# Minibinder replacements against a TIGR03086 family protein

The target is a TIGR03086 family protein from Actinomycetes, and the sequence used may be just one domain of it.

Target sequence: MRDVLEKAITETAAVMRGVKPDQLGLPTPCRDWDVQTLANHLLQVATALSLAGRGEPVPGELWGRELMADGWADRFESLAAPAVPAEWAGMARVGEAEMPASVVAAMLVSDAVLHGWDLARATGQEYRCDPEVAELTYRFVLETGEQGRQMGIFAAPVPVARDAALLDRALGLSGRDPRWARPLSPRG

Its site is mostly helical, with a stretch of strand and a few loops, and mixes nonpolar side chains with polar and acidic ones. The binder is a 68-residue minibinder with three helices.

Starting sequence: MKKSEIYIKFIINYLLAAIYAIMKDGDEEEEKAVDKMFDLLFKIFRENGMDIEGLEKLYEEWQEKKKR

Backbone model:
Amino acid sequence: MRDVLEKAITETAAVMRGVKPDQLGLPTPCRDWDVQTLANHLLQVATALSLAGRGEPVPGELWGRELMADGWADRFESLAAPAVPAEWAGMARVGEAEMPASVVAAMLVSDAVLHGWDLARATGQEYRCDPEVAELTYRFVLETGEQGRQMGIFAAPVPVARDAALLDRALGLSGRDPRWARPLSPRG
Amino acid sequence: MKKSEIYIKFIINYLLAAIYAIMKDGDEEEEKAVDKMFDLLFKIFRENGMDIEGLEKLYEEWQEKKKR
């Protein structure tokens, strides 16, 4: 878990630092979210990683909290860093629920990876995903995504070739098109 | 976009992900937490006027698993 957490945090942090202020209003693969909303969500994920990694409750209101402030682009890594040495054993509290800490870690890592990719695509950056991180993300999305779709909560899967990279397969299962591109500006 | 709608969707996603993971490969302590997770999901669905039919079906599947 430690190596996977560190790698996911590092790649997502690189994308966060690459976002320019004039990109905050741009659309993302998440139809209802602009770059600013997505960046704020990633700060919430980093905060949740830190809290849960230290054995502290993740408050339910975190997911509605505004965390965007000056220096936000550099803050993701420092907010998430306390999670790297964590054991992720036993139970963790998220909102009013207790959940296995290992499941919370897998959820938070997968969320950081998928939304890190959304942010990279929206801002013209590459999301570089270590194979081990991609495998954890793929397995998590595979095992949990079908049920969310049956509930009408998740988007339909996007078809992806069976020999595609694991991240692309995870993206497709999550309802993301790996070929998504921000609409081009008019050619000058 | 409304922040409360974003918050509700993330909480639902996390609760469902945890329930499915525990149903697949949870230990006895983890399984004890599942009923509370369903209580929270039903509360959220009712408070937001969401269709509970799919959630009720999942709850029945959980109850059948517990009997084994």

All structures and outcomes here are computed, with effects on binding read from models of the complex and never measured. Each round starts from the best design so far and is compared with it. Replacements always refer to the binder.

## Round 1: K3->L + L15->H + E30->Q + L40->K

Against this target, the set is predicted to be unfavorable. Beforehand, binder K3 forms a salt bridge with target E66, while binder L15, E30 and L40 lie along the target's E96 to P100 stretch, L15 only grazing it. The variant has no reliable docked model, so its contacts are unknown. Losing the salt bridge and making two leucines polar could both matter. The starting design stays.

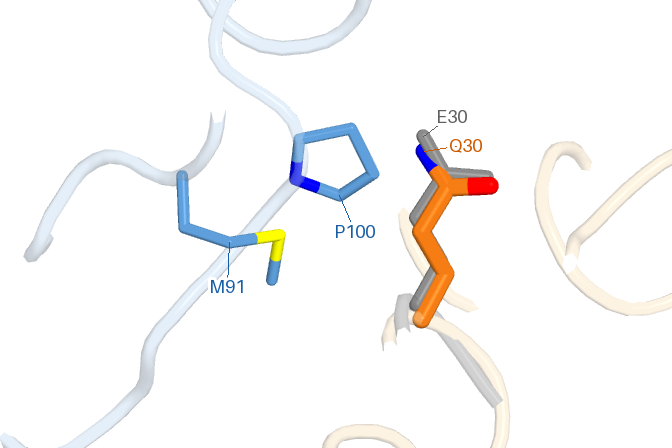
E30->Q near target M91 and P100, with the variant laid onto the earlier pose; in close-ups the old side chain is gray, the new one orange and target residues blue. In every panel, a dashed line is a polar contact in that particular model; the discussion ignores those that don't recur across predictions.

## Round 2: L16->F + M37->L + K43->V + F45->S

This change hurts predicted binding. In the starting design, binder L16 rests on target M151 and binder M37 on target M99, while binder K43 and F45 brush target E96 and I153. The variant cannot be placed with confidence. Reshaping the side chains that meet the two methionines may spoil the fit, but no single replacement can be blamed. None is kept.

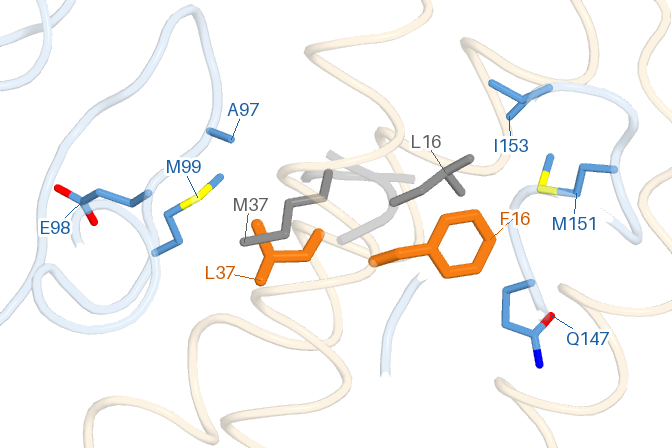
L16->F and M37->L, with target A97, E98, M99, Q147, M151 and I153.

## Round 3: Y7->L + F10->L + K24->R + A33->E

Introduce these four and modelled binding declines. Binder Y7 originally lies against target G60 and W63, and binder K24 pairs with target E143. Binder F10 only skims target H41 and D111, as binder A33 does target M91 and E98. With no dependable pose for the variant, the cause stays open, though a new acid near target E98 is one candidate. The starting design remains the best design so far.

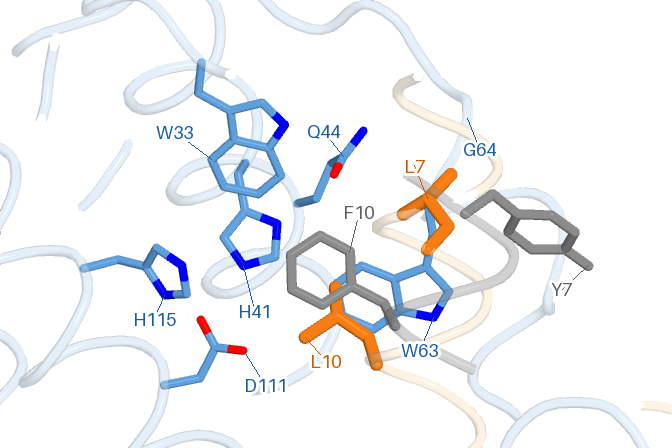
F10->L and Y7->L, with target W33, H41, Q44, W63, G64, D111 and H115.

## Round 4: I6->R + L40->I + G54->S

The computed verdict on this variant is beneficial. Binder R6 settles against target W33, which I6 hardly reached, and arginine's long chain and flat charged end generally suit a tryptophan ring. Binder I40 keeps the leucine's contacts with target E96 and A97. In helix 3, binder S54 now meets target M151 more fully than the glycine did, while binder L55 draws away from it. The credit is shared, and all three replacements are carried forward.

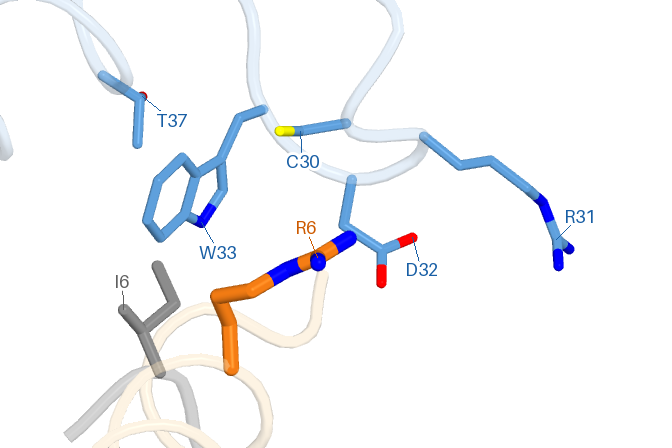
I6->R, with target C30, R31, D32, W33 and T37.

## Round 5: F10->L

On its own, F10->L is predicted to be favorable. In the current model, the binder's phenylalanine presses on target H41, W63 and D111, whereas leucine keeps only W63. The ring may have been crowding the polar histidine and aspartate. The result also suggests that this replacement was not the trouble in round 3, although the background differs. L10 is kept.

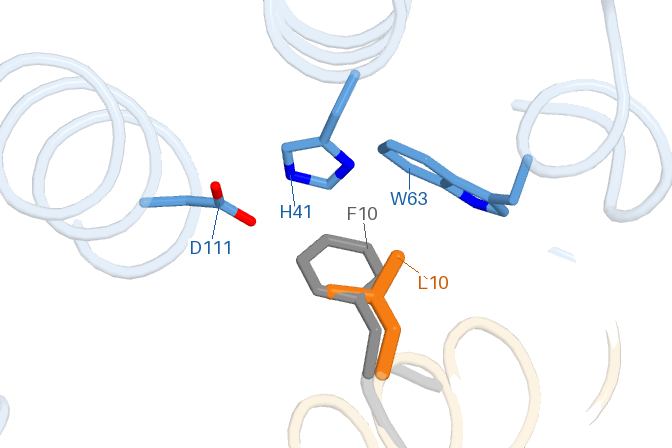
F10->L, with target H41, W63 and D111.

## Round 6: L15->I

The L15->I change is about neutral for predicted binding. The binder side chain shifts from target M99 to A97, and binder F45 picks up target I153. Trading one nonpolar contact for another along the strand seems to make little difference. L15 stays.

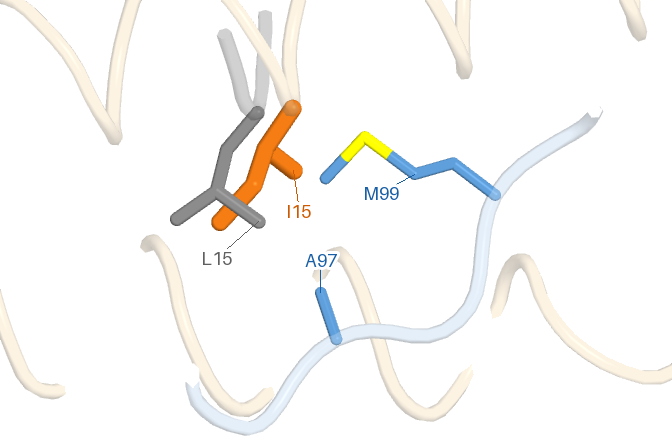
L15->I, with target A97 and M99.

## Round 7: K9->R + L16->V + I40->F + L55->I

With this set comes a large decline in modelled binding. Binder R9 gains a hydrogen bond to the backbone of target I153, which K9 only brushed. Binder V16 still touches target M151, and I55 moves onto it. In helix 2, binder F40 holds target E96 but loses A97. These modest shifts do not explain so large a drop, and the set is discarded.

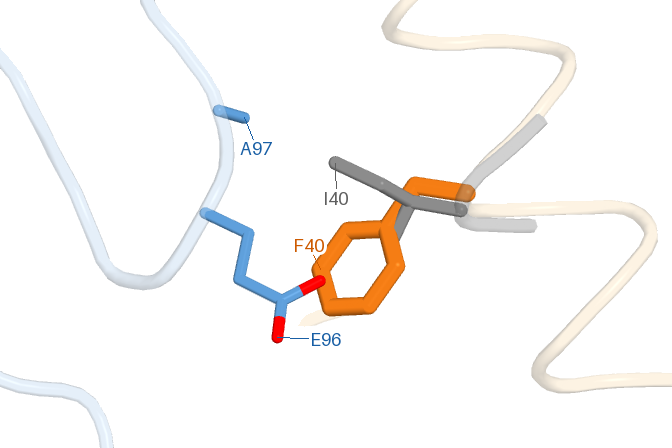
I40->F, with target E96 and A97.

## Round 8: K3->Y + L10->T + M37->W + S54->W

This variant is computed to be strongly detrimental, and it yields no trustworthy pose. It removes binder K3's salt bridge with target E66 and puts a small polar threonine where binder L10 met target W63. It also places tryptophans at binder positions already in contact with target M99 and M151, where there may be no room. Any of these could contribute, and none is kept.

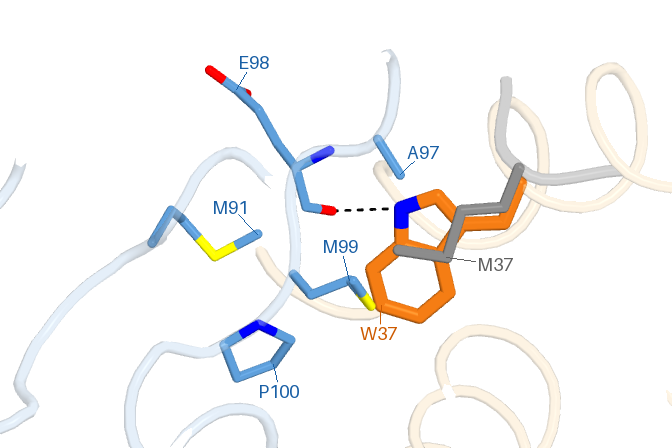
M37->W, with target M91, A97, E98, M99 and P100.

## Round 9: I11->E

The prediction for I11->E is favorable. Neither the isoleucine nor the glutamate touches the target consistently, so direct contacts offer no explanation. Elsewhere, binder R6 gains target C30 and binder F45 gains target I153. Glutamate favors helices more than isoleucine does and tolerates water better, so the effect may be indirect. E11 is carried forward.

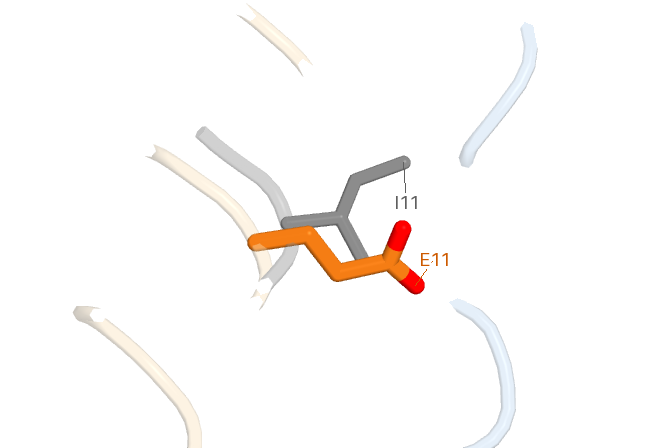
I11->E, with no target residue close enough to be drawn.

## Round 10: A18->L

The A18->L change badly hurts predicted binding. Binder A18, in helix 1, sits against target M99, and with leucine there the complex can no longer be modelled confidently. A likely reading is that the helix lies too close to the target here to take a larger side chain comfortably. A18 stays.

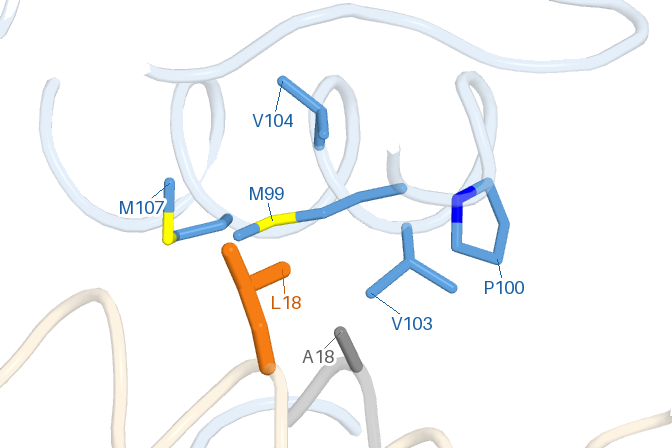
A18->L, with target M99, P100, V103, V104 and M107.

## Round 11: Y7->R + L10->I + Y20->I + E61->L

Bring in these four and modelled binding improves. Binder Y7 had lain against target W33 and W63, with hydrogen bonds to target Q44 and the W63 backbone. R7 instead bonds to the backbone of target G60 and lies against target E61 and W63, an acidic neighborhood that should suit its charge.

Binder I10 adds target H41 to the leucine's W63 contact, and binder I20 adds target T144 to the tyrosine's Q147 contact. The binder's own position 61, previously clear of the target, now just reaches target Q147. Some contacts lapse, including binder A17 with target T144, while binder L16 gains target I153. The contributions cannot be separated, and all four replacements are kept.

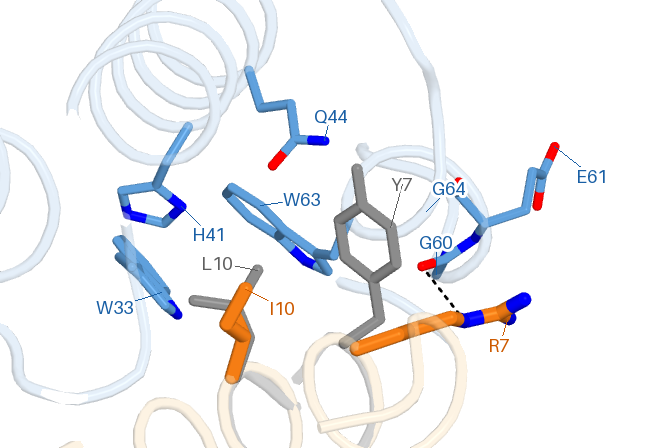
Y7->R and L10->I, with the old binder laid onto the new pose, among target W33, H41, Q44, G60, E61, W63 and G64.

## Round 12: K43->R

This variant comes out as inconsequential in the predictions. Binder K43 has no lasting target contact, and R43 forms a salt bridge with target E96. Such a pair may gain little if water already satisfies both charges. K43 stays.

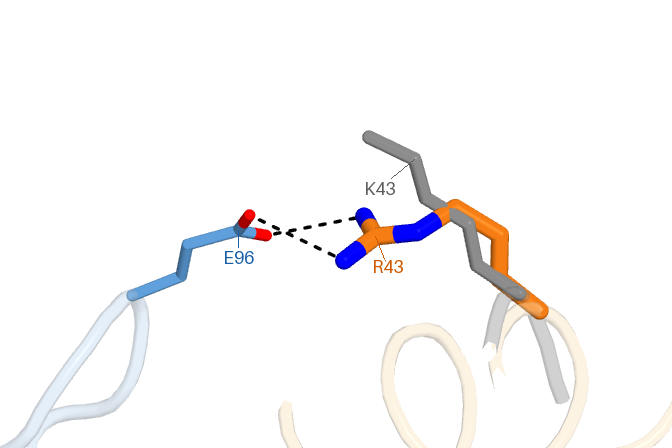
K43->R, with target E96.

## Round 13: R7->E + L55->E + L58->A

Against the target, this set is predicted to be highly unfavorable. Binder E7 touches target W63 and G64 but loses the arginine's hydrogen bond to G60 and its contact with target E61, whose charge it now shares. In helix 3, binder position 55 goes from grazing target M151 to grazing I153, A58 closes onto both, and S54 leaves M151. Charge repulsion and the loss of two leucines that may support the fold are both plausible causes. The set is dropped.

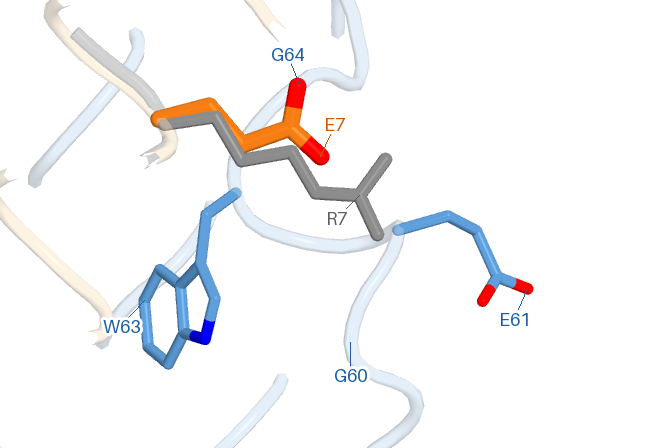
R7->E, with target G60, E61, W63 and G64.

## Round 14: A18->L

Repeated on the updated design, the A18->L change hurts predicted binding, though less severely than in round 10. This time a pose is available. The leucine keeps the alanine's contacts with target M99 and M107 and adds V94, V103 and V104. Meanwhile binder Y14 leaves target L108 for H41, L15 loses target M99, and R7 loses target E61. The added bulk appears to displace its neighbors along helix 1, which fits both results. A18 is retained.

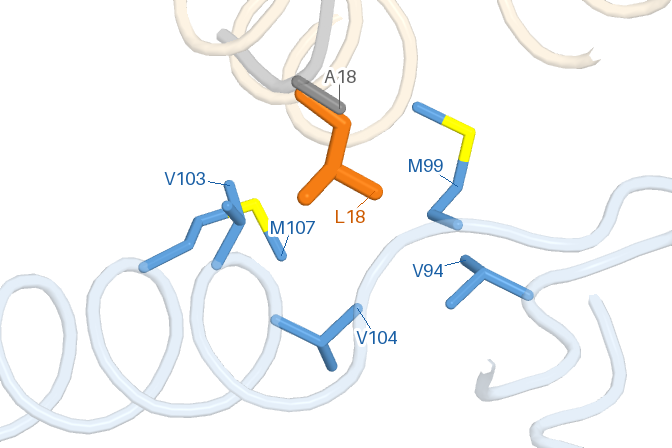
A18->L, with target V94, M99, V103, V104 and M107.

## Round 15: N13->K

Introduce N13->K and modelled binding hardly shifts. Binder N13 lightly touches target I153 and F154, while the lysine lies against F154 and forms a salt bridge with target D111. The cost of drawing a charge out of water may cancel the gain. N13 stays.

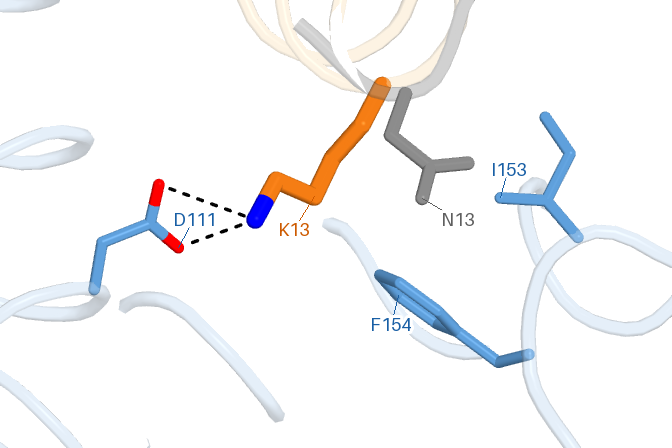
N13->K, with target D111, I153 and F154.

## Round 16: Y14->F

The computed verdict on Y14->F is that it makes little difference. Binder Y14 nestles among target W63, M107 and L108 and hydrogen bonds to target D111. Phenylalanine gives up that bond, keeps the nonpolar contacts and adds target V94 and M99. The hydroxyl therefore seems dispensable, perhaps because the extra packing offsets it. Y14 stays.

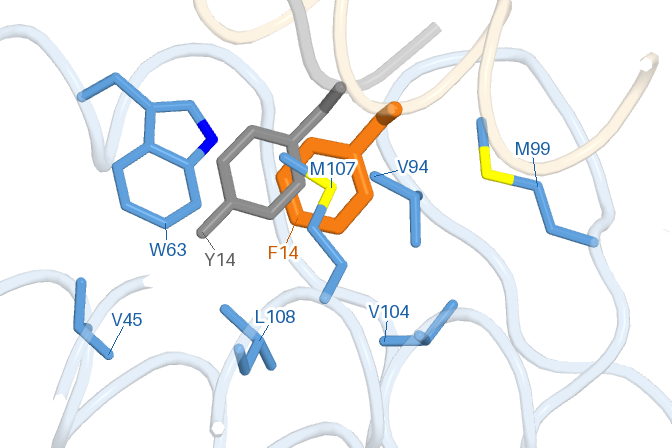
Y14->F, with target V45, W63, V94, M99, V104, M107 and L108.

## Round 17: A17->L

For this target, A17->L is predicted to be favorable. Binder A17 touches target M107 and F140, and leucine keeps both while extending to T144, I153 and F154. Binder E11 also comes to rest on target G60 and W63. Unlike neighboring position 18, position 17 seems to face a largely nonpolar hollow with room to spare. L17 is kept.

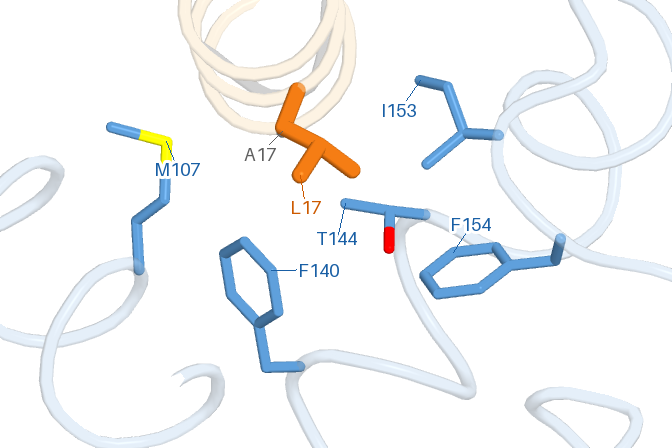
A17->L, with target M107, F140, T144, I153 and F154.

## The resulting design

The round 17 variant is the best overall, with a confidently modelled interface and predicted binding far better than at the start. It carries I6->R + Y7->R + F10->I + I11->E + A17->L + Y20->I + L40->I + G54->S + E61->L.

Final sequence: MKKSERRIKIEINYLLLAIIAIMKDGDEEEEKAVDKMFDILFKIFRENGMDIESLEKLYELWQEKKKR

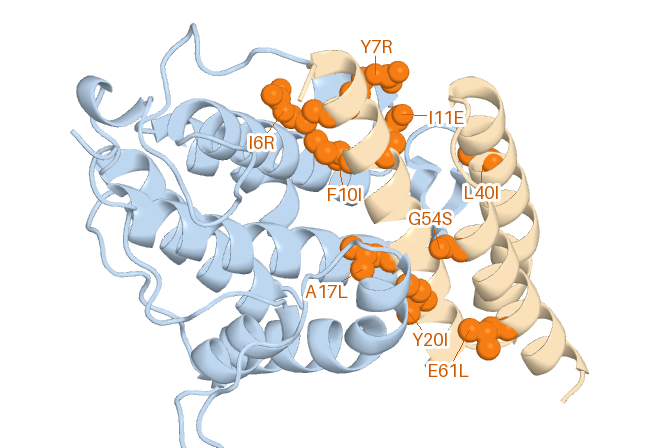
The whole final complex, with the target pale blue, the binder pale orange and side chains that differ from the start shown as orange spheres.

## What the predictions favor

Binder helix 1 carries most of the interface. The predictions favor leucine at position 17, facing target M107, F140, I153 and F154, and a small alanine at 18 against target M99. Position 14 takes either tyrosine or phenylalanine, and 15 either leucine or isoleucine. At 10, beside target W63, leucine is preferred to phenylalanine, and at 11, glutamate to isoleucine.

Binder R6 on target W33, R7 on target W63, I10, and I20 on target T144 and Q147 belong to the favored design, but each arrived in a group. Around them, binder K3 pairs with target E66, M37 and I40 cover the target's strand, and L16, S54 and L58 meet target M151.

The clearest thing to avoid is leucine's bulk at binder position 18. Large aromatics at 37, 40 and 54 and acids at 7 and 55 are suspect, though seen only in combinations. Added salt bridges to target E96 or D111 bring no clear predicted gain. Overall, the models favor nonpolar side chains sized to the available space over simply making more contacts.